Mutations at the interface of a minibinder for a Prevotella DUF3791 protein

The target was a DUF3791 domain-containing protein from Prevotella.

Target sequence: MNEDSTQIIKSARCARVIQTLSTMYGISLSEATDMYYNSETSNMIEEGVADLHCRSEKYLSEEIWKEVHETN

Starting binder sequence: MSVEELVEKAYARLLKRIRKEAKTTEDIYKIFREEVEKLVSLEHPLVKEMLRFIRSILEKASEEGKKKAKKLLRRAELVFVVYLRALLQEKEAQ

Backbone model:
């Protein structure tokens, strides 16, 4: 039970961020998935660094986009 | 049974089989491939895209060492969940 619940919760947040990234920037789900997977931001989200796991999908998607495309 | 229900069942069975049957990374590849093949006949654009993506990941994972292969399998699982979510949202929009 706990293993299934934990996996579903982690996957659901990741899926929500990836979907949001795809919608906000008009990229395919495959492109958004690769972008999320390769980002340092996603590693930090999954580790719970700086309470990133508590931030909105919009905020996280914007951070991933900025990481990949710019670093101001 | 609907497309999203078939994909959801395949994902749930995948997770259950990996937990109960898999002892090696190679076992996980086999299970992934078997469950994905059950979905090949579905005529839905999102499912076809998901399958192409997962197959590409599994092919690369079979070429890698154990550590990299485990990471690639996590990526394939993520693809499954992302596309299942997209299917569910599409149905709700109908």
């Amino acid at each position: 039970m706990n293993e299934d619940s934990t996996q579903i919760i982690k996957s659901a947040r990741c899926a929500r961020v990836i979907q949001t990234l795809s919608t906000m920037y008009g990229i395919s789900l495959s492109e958004a998935t690769d972008m999320y997977y390769n980002s340092e931001t996603s590693n930090m989200i999954e580790e719970g660094v700086a309470d990133l796991h508590c931030r909105s999908e919009k905020y996280l998607s914007e951070e991933i986009w900025k990481e990949v495309h710019e670093t101001n | 049974m609907s497309v999203e229900e078939l994909v959801e069942k395949a994902y749930a069975r995948l997770l259950k089989r990996i937990r109960k049957e898999a002892k090696t990374t190679e076992d996980i590849y086999k299970i992934f491939r078997e469950e994905v093949e059950k979905l090949v006949s579905l005529e839905h654009p999102l499912v076809k895209e998901m399958l192409r993506f997962i197959r590409s990941i599994l092919e690369k994972a079979s070429e890698e060492g154990k550590k990299k292969a485990k990471k690639l399998l996590r990526r394939a699982e993520l693809v499954f969940v992302v596309y299942l979510r997209a299917l569910l949202q599409e149905k709700e929009a109908q």

All structures were generated computationally, and the effects on binding were predicted from them rather than measured.

The first variant combined the binder mutations F53M, K60E and R75Y. On helix 3, F53 had rested against target S30 and T33, while K60 had no lasting contact; on helix 4, R75 had formed a salt bridge with target D34 and leaned on Y37. The variant was predicted to bind far more tightly and became the running best. M53 kept target S30, E60 stayed free, and Y75 lay against target T33 and Y37 while hydrogen-bonding to D34. On helix 1, binder E4, E8 and Y11 gained target R16, I8 and Q7, respectively. This broader interface may explain the gain, though no single mutation could be credited.

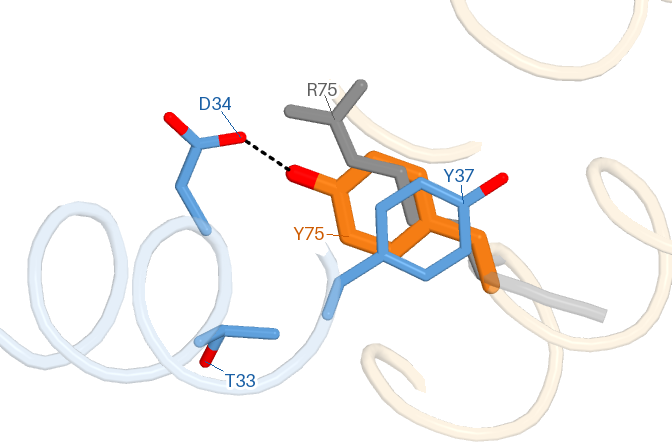
R75Y beside target T33, D34 and Y37, with the old side chain gray, the new one orange and target residues blue. In every panel, a dashed line is a polar contact in that particular model; the description keeps to bonds found in a majority of the models.

R74L, E77D and V79F altered helix 4. R74 had touched target Q7, hydrogen-bonded to S11 and paired with E46, whereas binder E77 and V79 had grazed target Q7 and T33, respectively. Compared with the running best, the variant showed a large loss of predicted affinity. None of the new residues held a contact, and losing the arginine's polar interactions was a plausible cause.

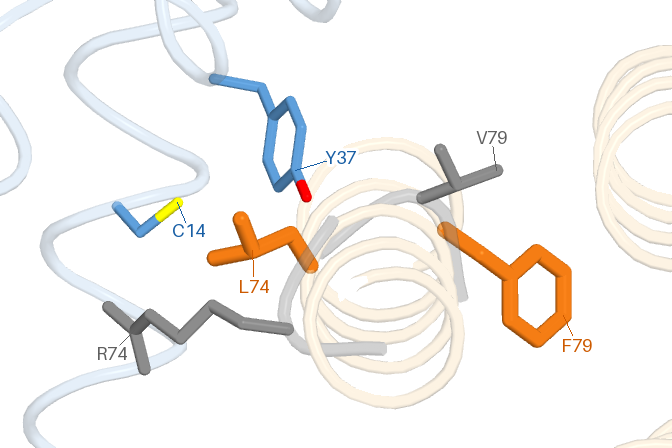
R74L and V79F near target C14 and Y37, with the old binder laid onto the new pose.

E77D was next combined with L78F and R85V. Besides the light contact at E77, L78 had nestled against target C14, I18 and Y36, and binder R85 had touched target R16 and hydrogen-bonded to Q19. The variant was predicted to lose much of its affinity. It could not be placed reliably on the target, so crowding by the larger phenylalanine remained a conjecture.

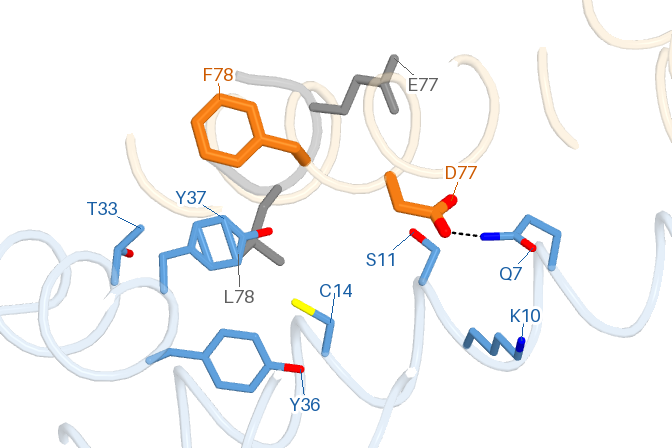
L78F and E77D near target Q7, S11, C14 and Y36.

E4Y, E49N and L78H replaced a glutamate paired with target R16, another brushing target S30, and the same leucine. With these in place, the binder was expected to bind far more loosely. No dependable binding arrangement emerged, although a polar histidine might have suited the leucine's largely nonpolar surroundings poorly.

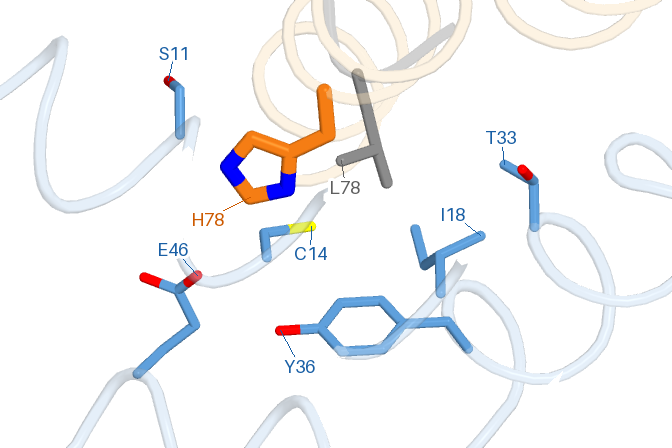
L78H among target C14, I18 and Y36.

K71F, R74Q and R85I removed three positive charges from helix 4, where K71 had lain against target Y37 and the arginines had reached target Q7, S11, E46, R16 and Q19. Together they greatly worsened predicted binding. The modelled complex was too uncertain to show which loss mattered.

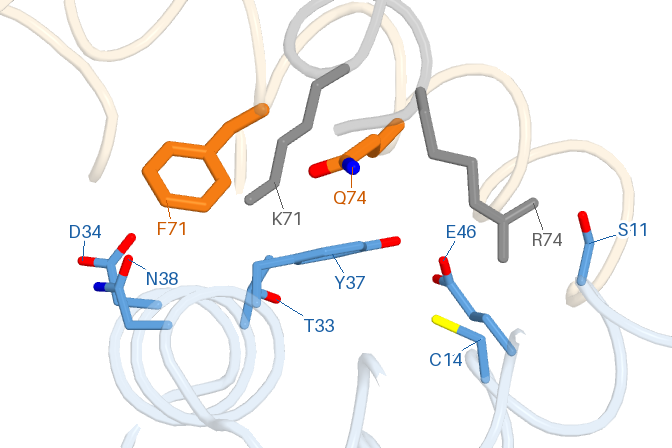
R74Q and K71F near target S11, Y37 and E46.

K71L, R74L and E77K revisited the positions facing target Y37, Q7, S11 and E46. In short, the prediction was far worse. No trustworthy structure was obtained, but the repeated losses among variants lacking R74 suggested that this arginine mattered.

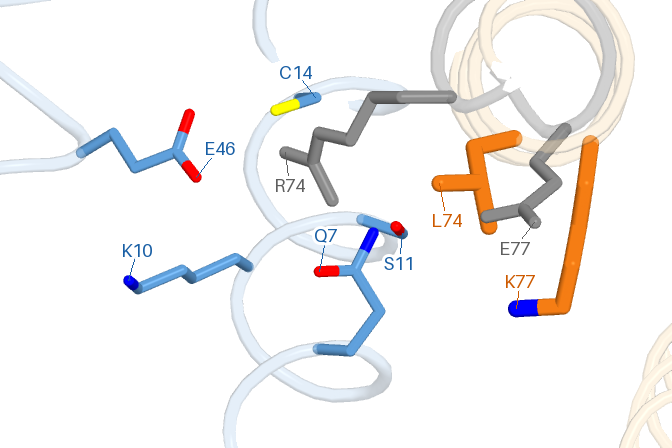
R74L and E77K near target Q7, S11 and E46, with the variant laid onto the earlier design's pose.

Y75R, E77F and V82L came next. Y75 had engaged target T33, D34 and Y37, while binder E77 had skimmed target Q7 and binder V82 had met target A15 and I18. This combination was predicted to bind more tightly and became the running best. L82 extended the valine's contacts to target Q19 and L29, suggesting that the longer side chain filled this patch better. R75 kept only target Y37, and F77 had no stable partner. Binder L15, M53 and L78 gained contacts, while E4 and Y11 lost their links to target R16 and Q7.

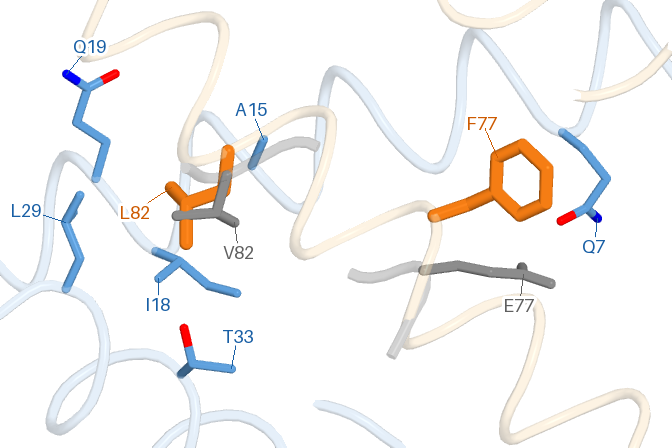
V82L and E77F with target Q7, A15, I18, Q19 and L29.

V81W and R85E replaced a valine lying against target S11 and A15 and the arginine beside target R16 and Q19. Relative to the new running best, predicted affinity was about the same, and the pair was not kept. W81 covered target I8, A12 and A15, binder E85 formed a salt bridge with target R16, and binder Y11 gained hydrogen bonds to target Q7 and S11. The contacts did not explain why these additions brought no benefit.

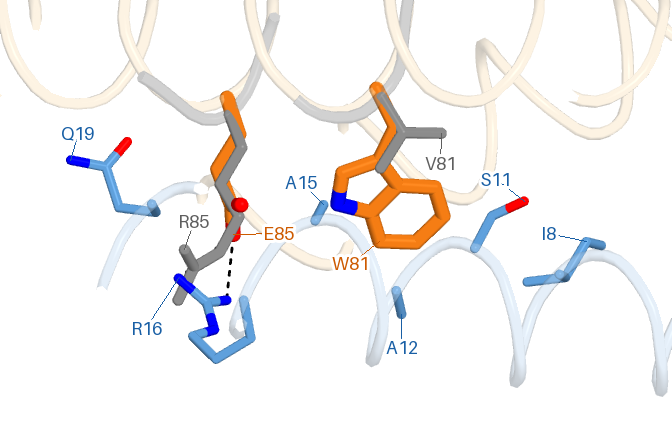
V81W and R85E with target I8, A12, A15 and R16.

Y11A and L78G shortened a helix 1 tyrosine touching target I8 and removed a side chain contacting target S11, C14, A15, I18 and Y37. The variant was predicted to gain affinity and became the running best. A11 still touched target I8, whereas G78 only grazed target S11 and Y37. Binder F77 now settled against target Q7 and I8, and binder L15 also reached I8, although binder E8 and V81 each lost a contact. Glycine usually destabilizes helices, but removing bulk may have let neighbouring residues sit better.

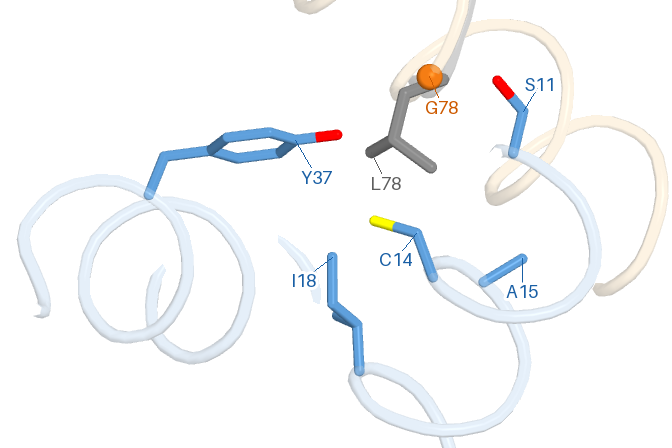
L78G facing target S11, C14, A15, I18 and Y37.

F77K and L82V changed the ring lying across target Q7, I8 and S11 and the leucine spanning target A15, I18, Q19 and L29. Once they were introduced, modelled binding was looser. K77 scarcely reached target Q7, and V82 retained only target A15 and I18. The reduced packing probably outweighed new bonds from binder R75 to target D34 and N38.

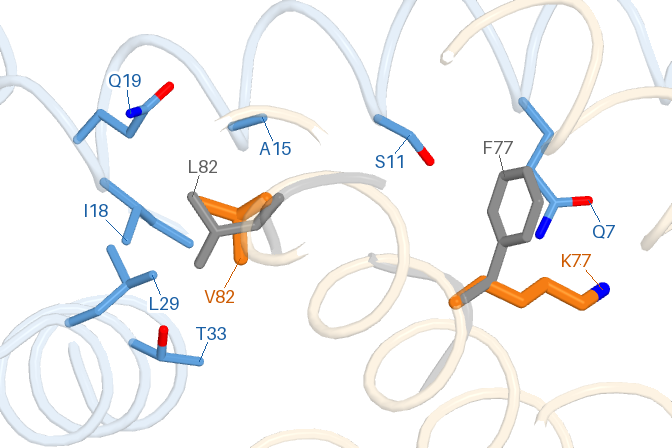
L82V and F77K with target Q7, A15, I18 and L29.

L15A, R75N and R85T shortened residues that had, respectively, touched target D4 and I8, leaned on Y37 and hydrogen-bonded to Q19. These mutations sharply worsened computed binding. The binder had no reliable placement, perhaps because several separate supports had been trimmed at once.

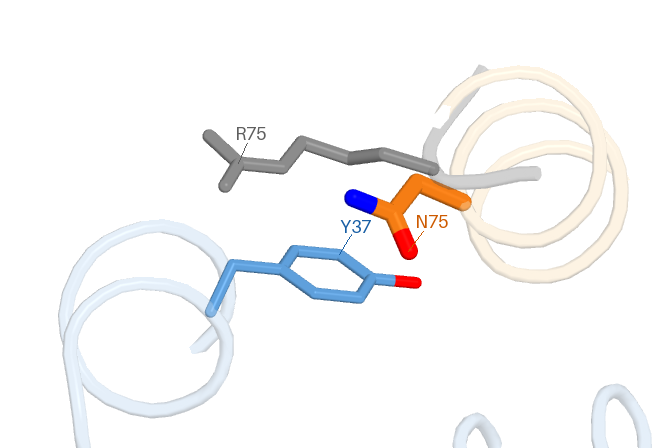
R75N beside target Y37.

E8A, R19K and R75K altered a faint contact with target I8, a salt bridge with target D4 and the packing against target Y37. In a word, the predicted effect was neutral, and the running best stood. All these interactions persisted, suggesting that lysine could substitute for either arginine and that binder E8 contributed little.

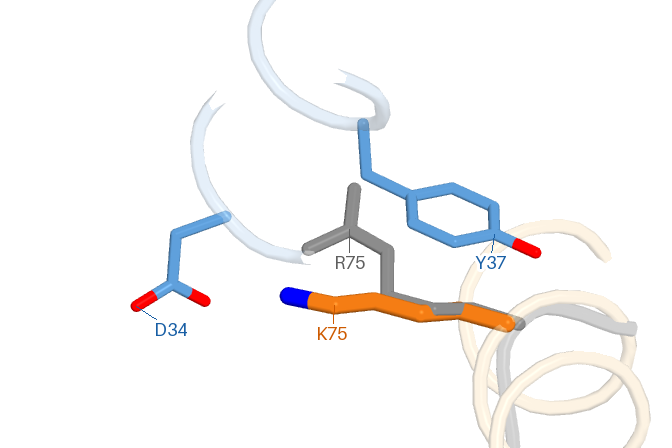
R75K beside target D34 and Y37.

L15I, R74D and Y83H followed. L15 had touched target D4 and I8, and R74 by now contacted only target Q7. Y83 had rested on target L29 and hydrogen-bonded to the backbone of S30. This binder was predicted to hold the target far more loosely. I15 preserved its contacts, but D74 merely brushed target Q7 and Y37, and H83 kept target L29 without the hydrogen bond. The charge reversal, the missing bond or both were likely responsible.

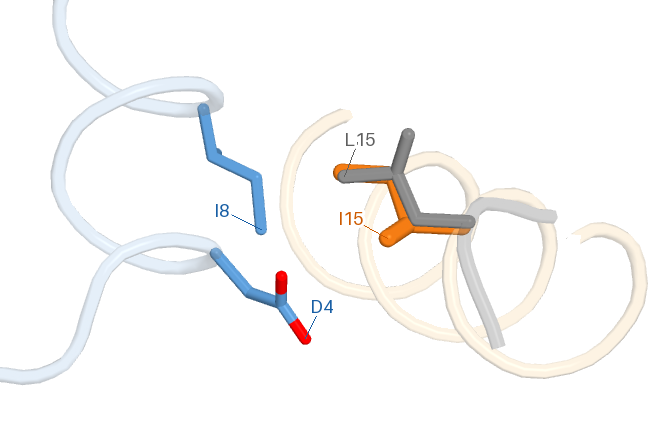
L15I beside target D4 and I8.

E49F, R74E and Q89R replaced a glutamate grazing target L29 and S30, the arginine on target Q7 and a glutamine hydrogen-bonded to target Q19. Against the running best, computed affinity fell steeply. No convincing complex was available to explain this, though an acidic residue at binder position 74 might have repelled target E46.

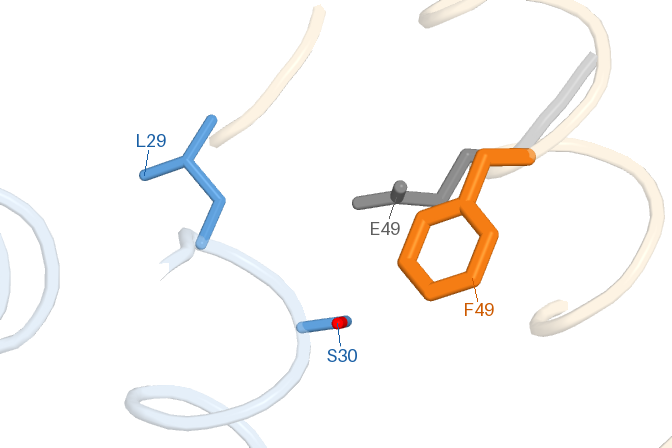
E49F near target L29 and S30, with the variant laid onto the earlier design's pose.

V81I and L82Q changed neighbours on helix 4, the first touching target S11 and the second target A15, I18, Q19 and L29. The variant was expected to lose a great deal of affinity. I81 kept its contact, while Q82 lost target Q19 and hydrogen-bonded to T33. Binder R75 regained target D34, and binder M53 left target S30. Placing a polar amide in a largely hydrophobic patch probably cost more than the new bonds returned.

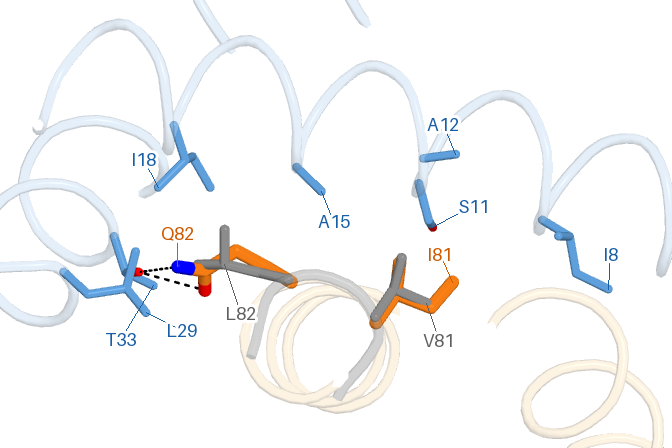
L82Q and V81I with target S11, A15, I18, L29 and T33.

R75S, F77V and Y83F shrank the residues covering target Y37, Q7, I8 and S11 and removed the hydroxyl bonded to the backbone of target S30. With these mutations made, predicted binding was far weaker. The binder's position was uncertain, leaving lost packing and the missing hydroxyl as possible causes.

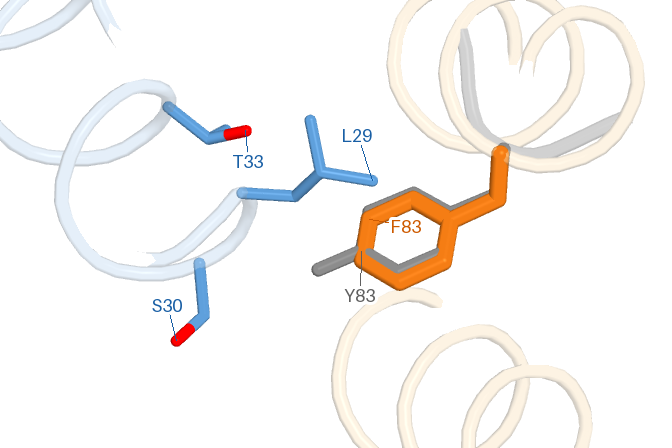
Y83F near target L29, S30 and T33, with the variant laid onto the earlier design's pose.

M53N, R75F and V81M replaced residues resting, respectively, on target S30 and T33, on Y37 and on S11. The combination worsened modelled binding. F75 spread over target C14, T33, Y36 and Y37, and M81 added target A12, but N53 hardly reached target T33. Binder F77 lost target Q7 and S11, binder R85 lost its hydrogen bond, and binder R74 approached the like-charged target K10. Gains around the new ring seemed to come at the expense of the wider interface.

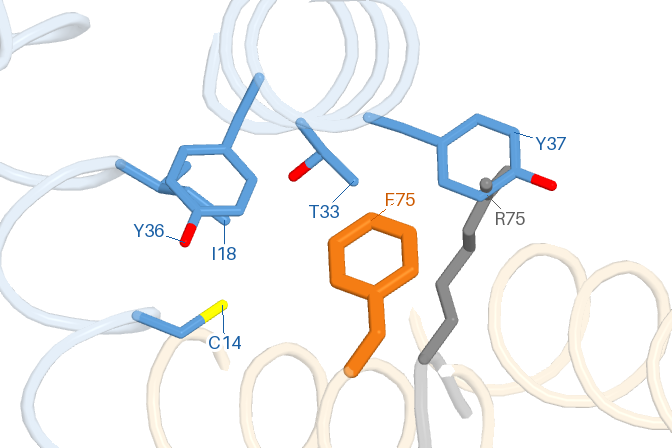
R75F among target C14, T33, Y36 and Y37.

K71D, F77V and R85Q altered a lysine hydrogen-bonded to target N43, the ring on target Q7, I8 and S11, and the arginine bonded to target Q19. Put simply, predicted binding was worse. D71 had no persistent partner, and V77 and Q85 made only glancing contacts. Although binder E8 regained target I8, the shorter side chains apparently lacked the necessary reach.

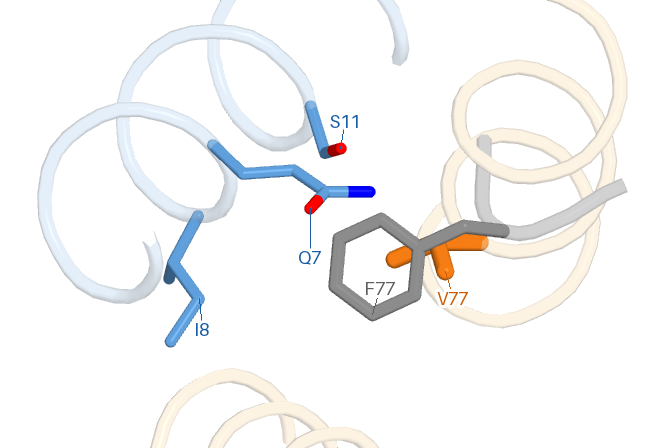
F77V beside target Q7, I8 and S11.

E8L, G78L and L82V changed a glutamate skimming target I8, the glycine near target S11 and Y37, and the leucine spanning target A15, I18, Q19 and L29. For this combination, the prediction was much looser binding. L8 made only faint contacts, L78 pressed against target S11, C14, I18 and Y36, and binder E4 and R75 recovered their salt bridges. V82, however, lost target Q19 and L29. Bulk at position 78 apparently could not replace reach at position 82.

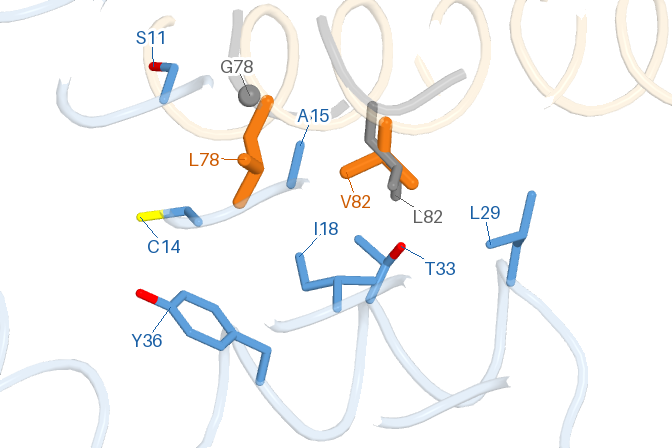
L82V and G78L with target S11, C14, A15, I18, L29 and Y36.

The best design overall was the one obtained with Y11A and L78G. It carried Y11A, F53M, K60E, E77F, L78G and V82L, with position 75 restored to arginine. Its interface was confidently modelled, and it was predicted to bind far better than the starting binder.

Final binder sequence: MSVEELVEKAAARLLKRIRKEAKTTEDIYKIFREEVEKLVSLEHPLVKEMLRMIRSILEEASEEGKKKAKKLLRRAFGVFVLYLRALLQEKEAQ

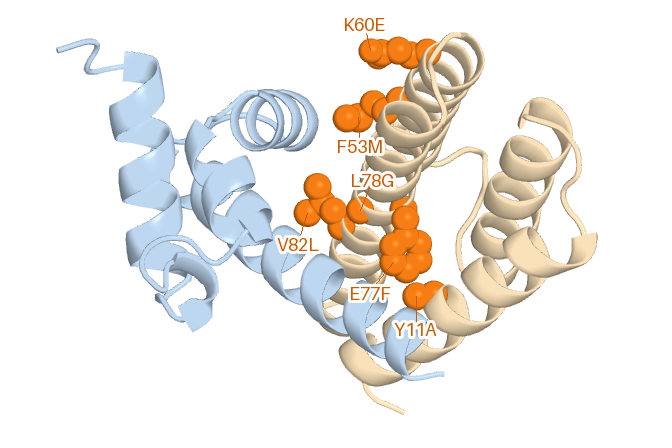
The whole final complex, with the target pale blue, the binder pale orange and side chains that differ from the start as orange spheres.

Because mutations were always made in groups, the preferences at individual positions remained inferences. The predictions favored an interface carried by binder helix 4, with leucine at 82 against target A15, I18, Q19 and L29, and phenylalanine at 77 across target Q7, I8 and S11, accompanied by small residues at binder positions 11 and 78. They also favored keeping arginine at 74, every replacement of which accompanied a large predicted loss, and tyrosine at 83 for its bond to the target backbone. Long polar residues suited binder positions 71, 85 and 89, which reached target N43 and Q19. Binder L15 and M53 supplied flanking hydrophobic contacts, and either arginine or lysine served at 19 and 75, opposite target D4 and Y37.

The predictions disfavored combinations that put an acidic residue at 74, shortened the side chain at 82 or made it polar, or removed the ring at 77. Additional salt bridges or bulk elsewhere did not compensate for disturbed packing at 77 and 82.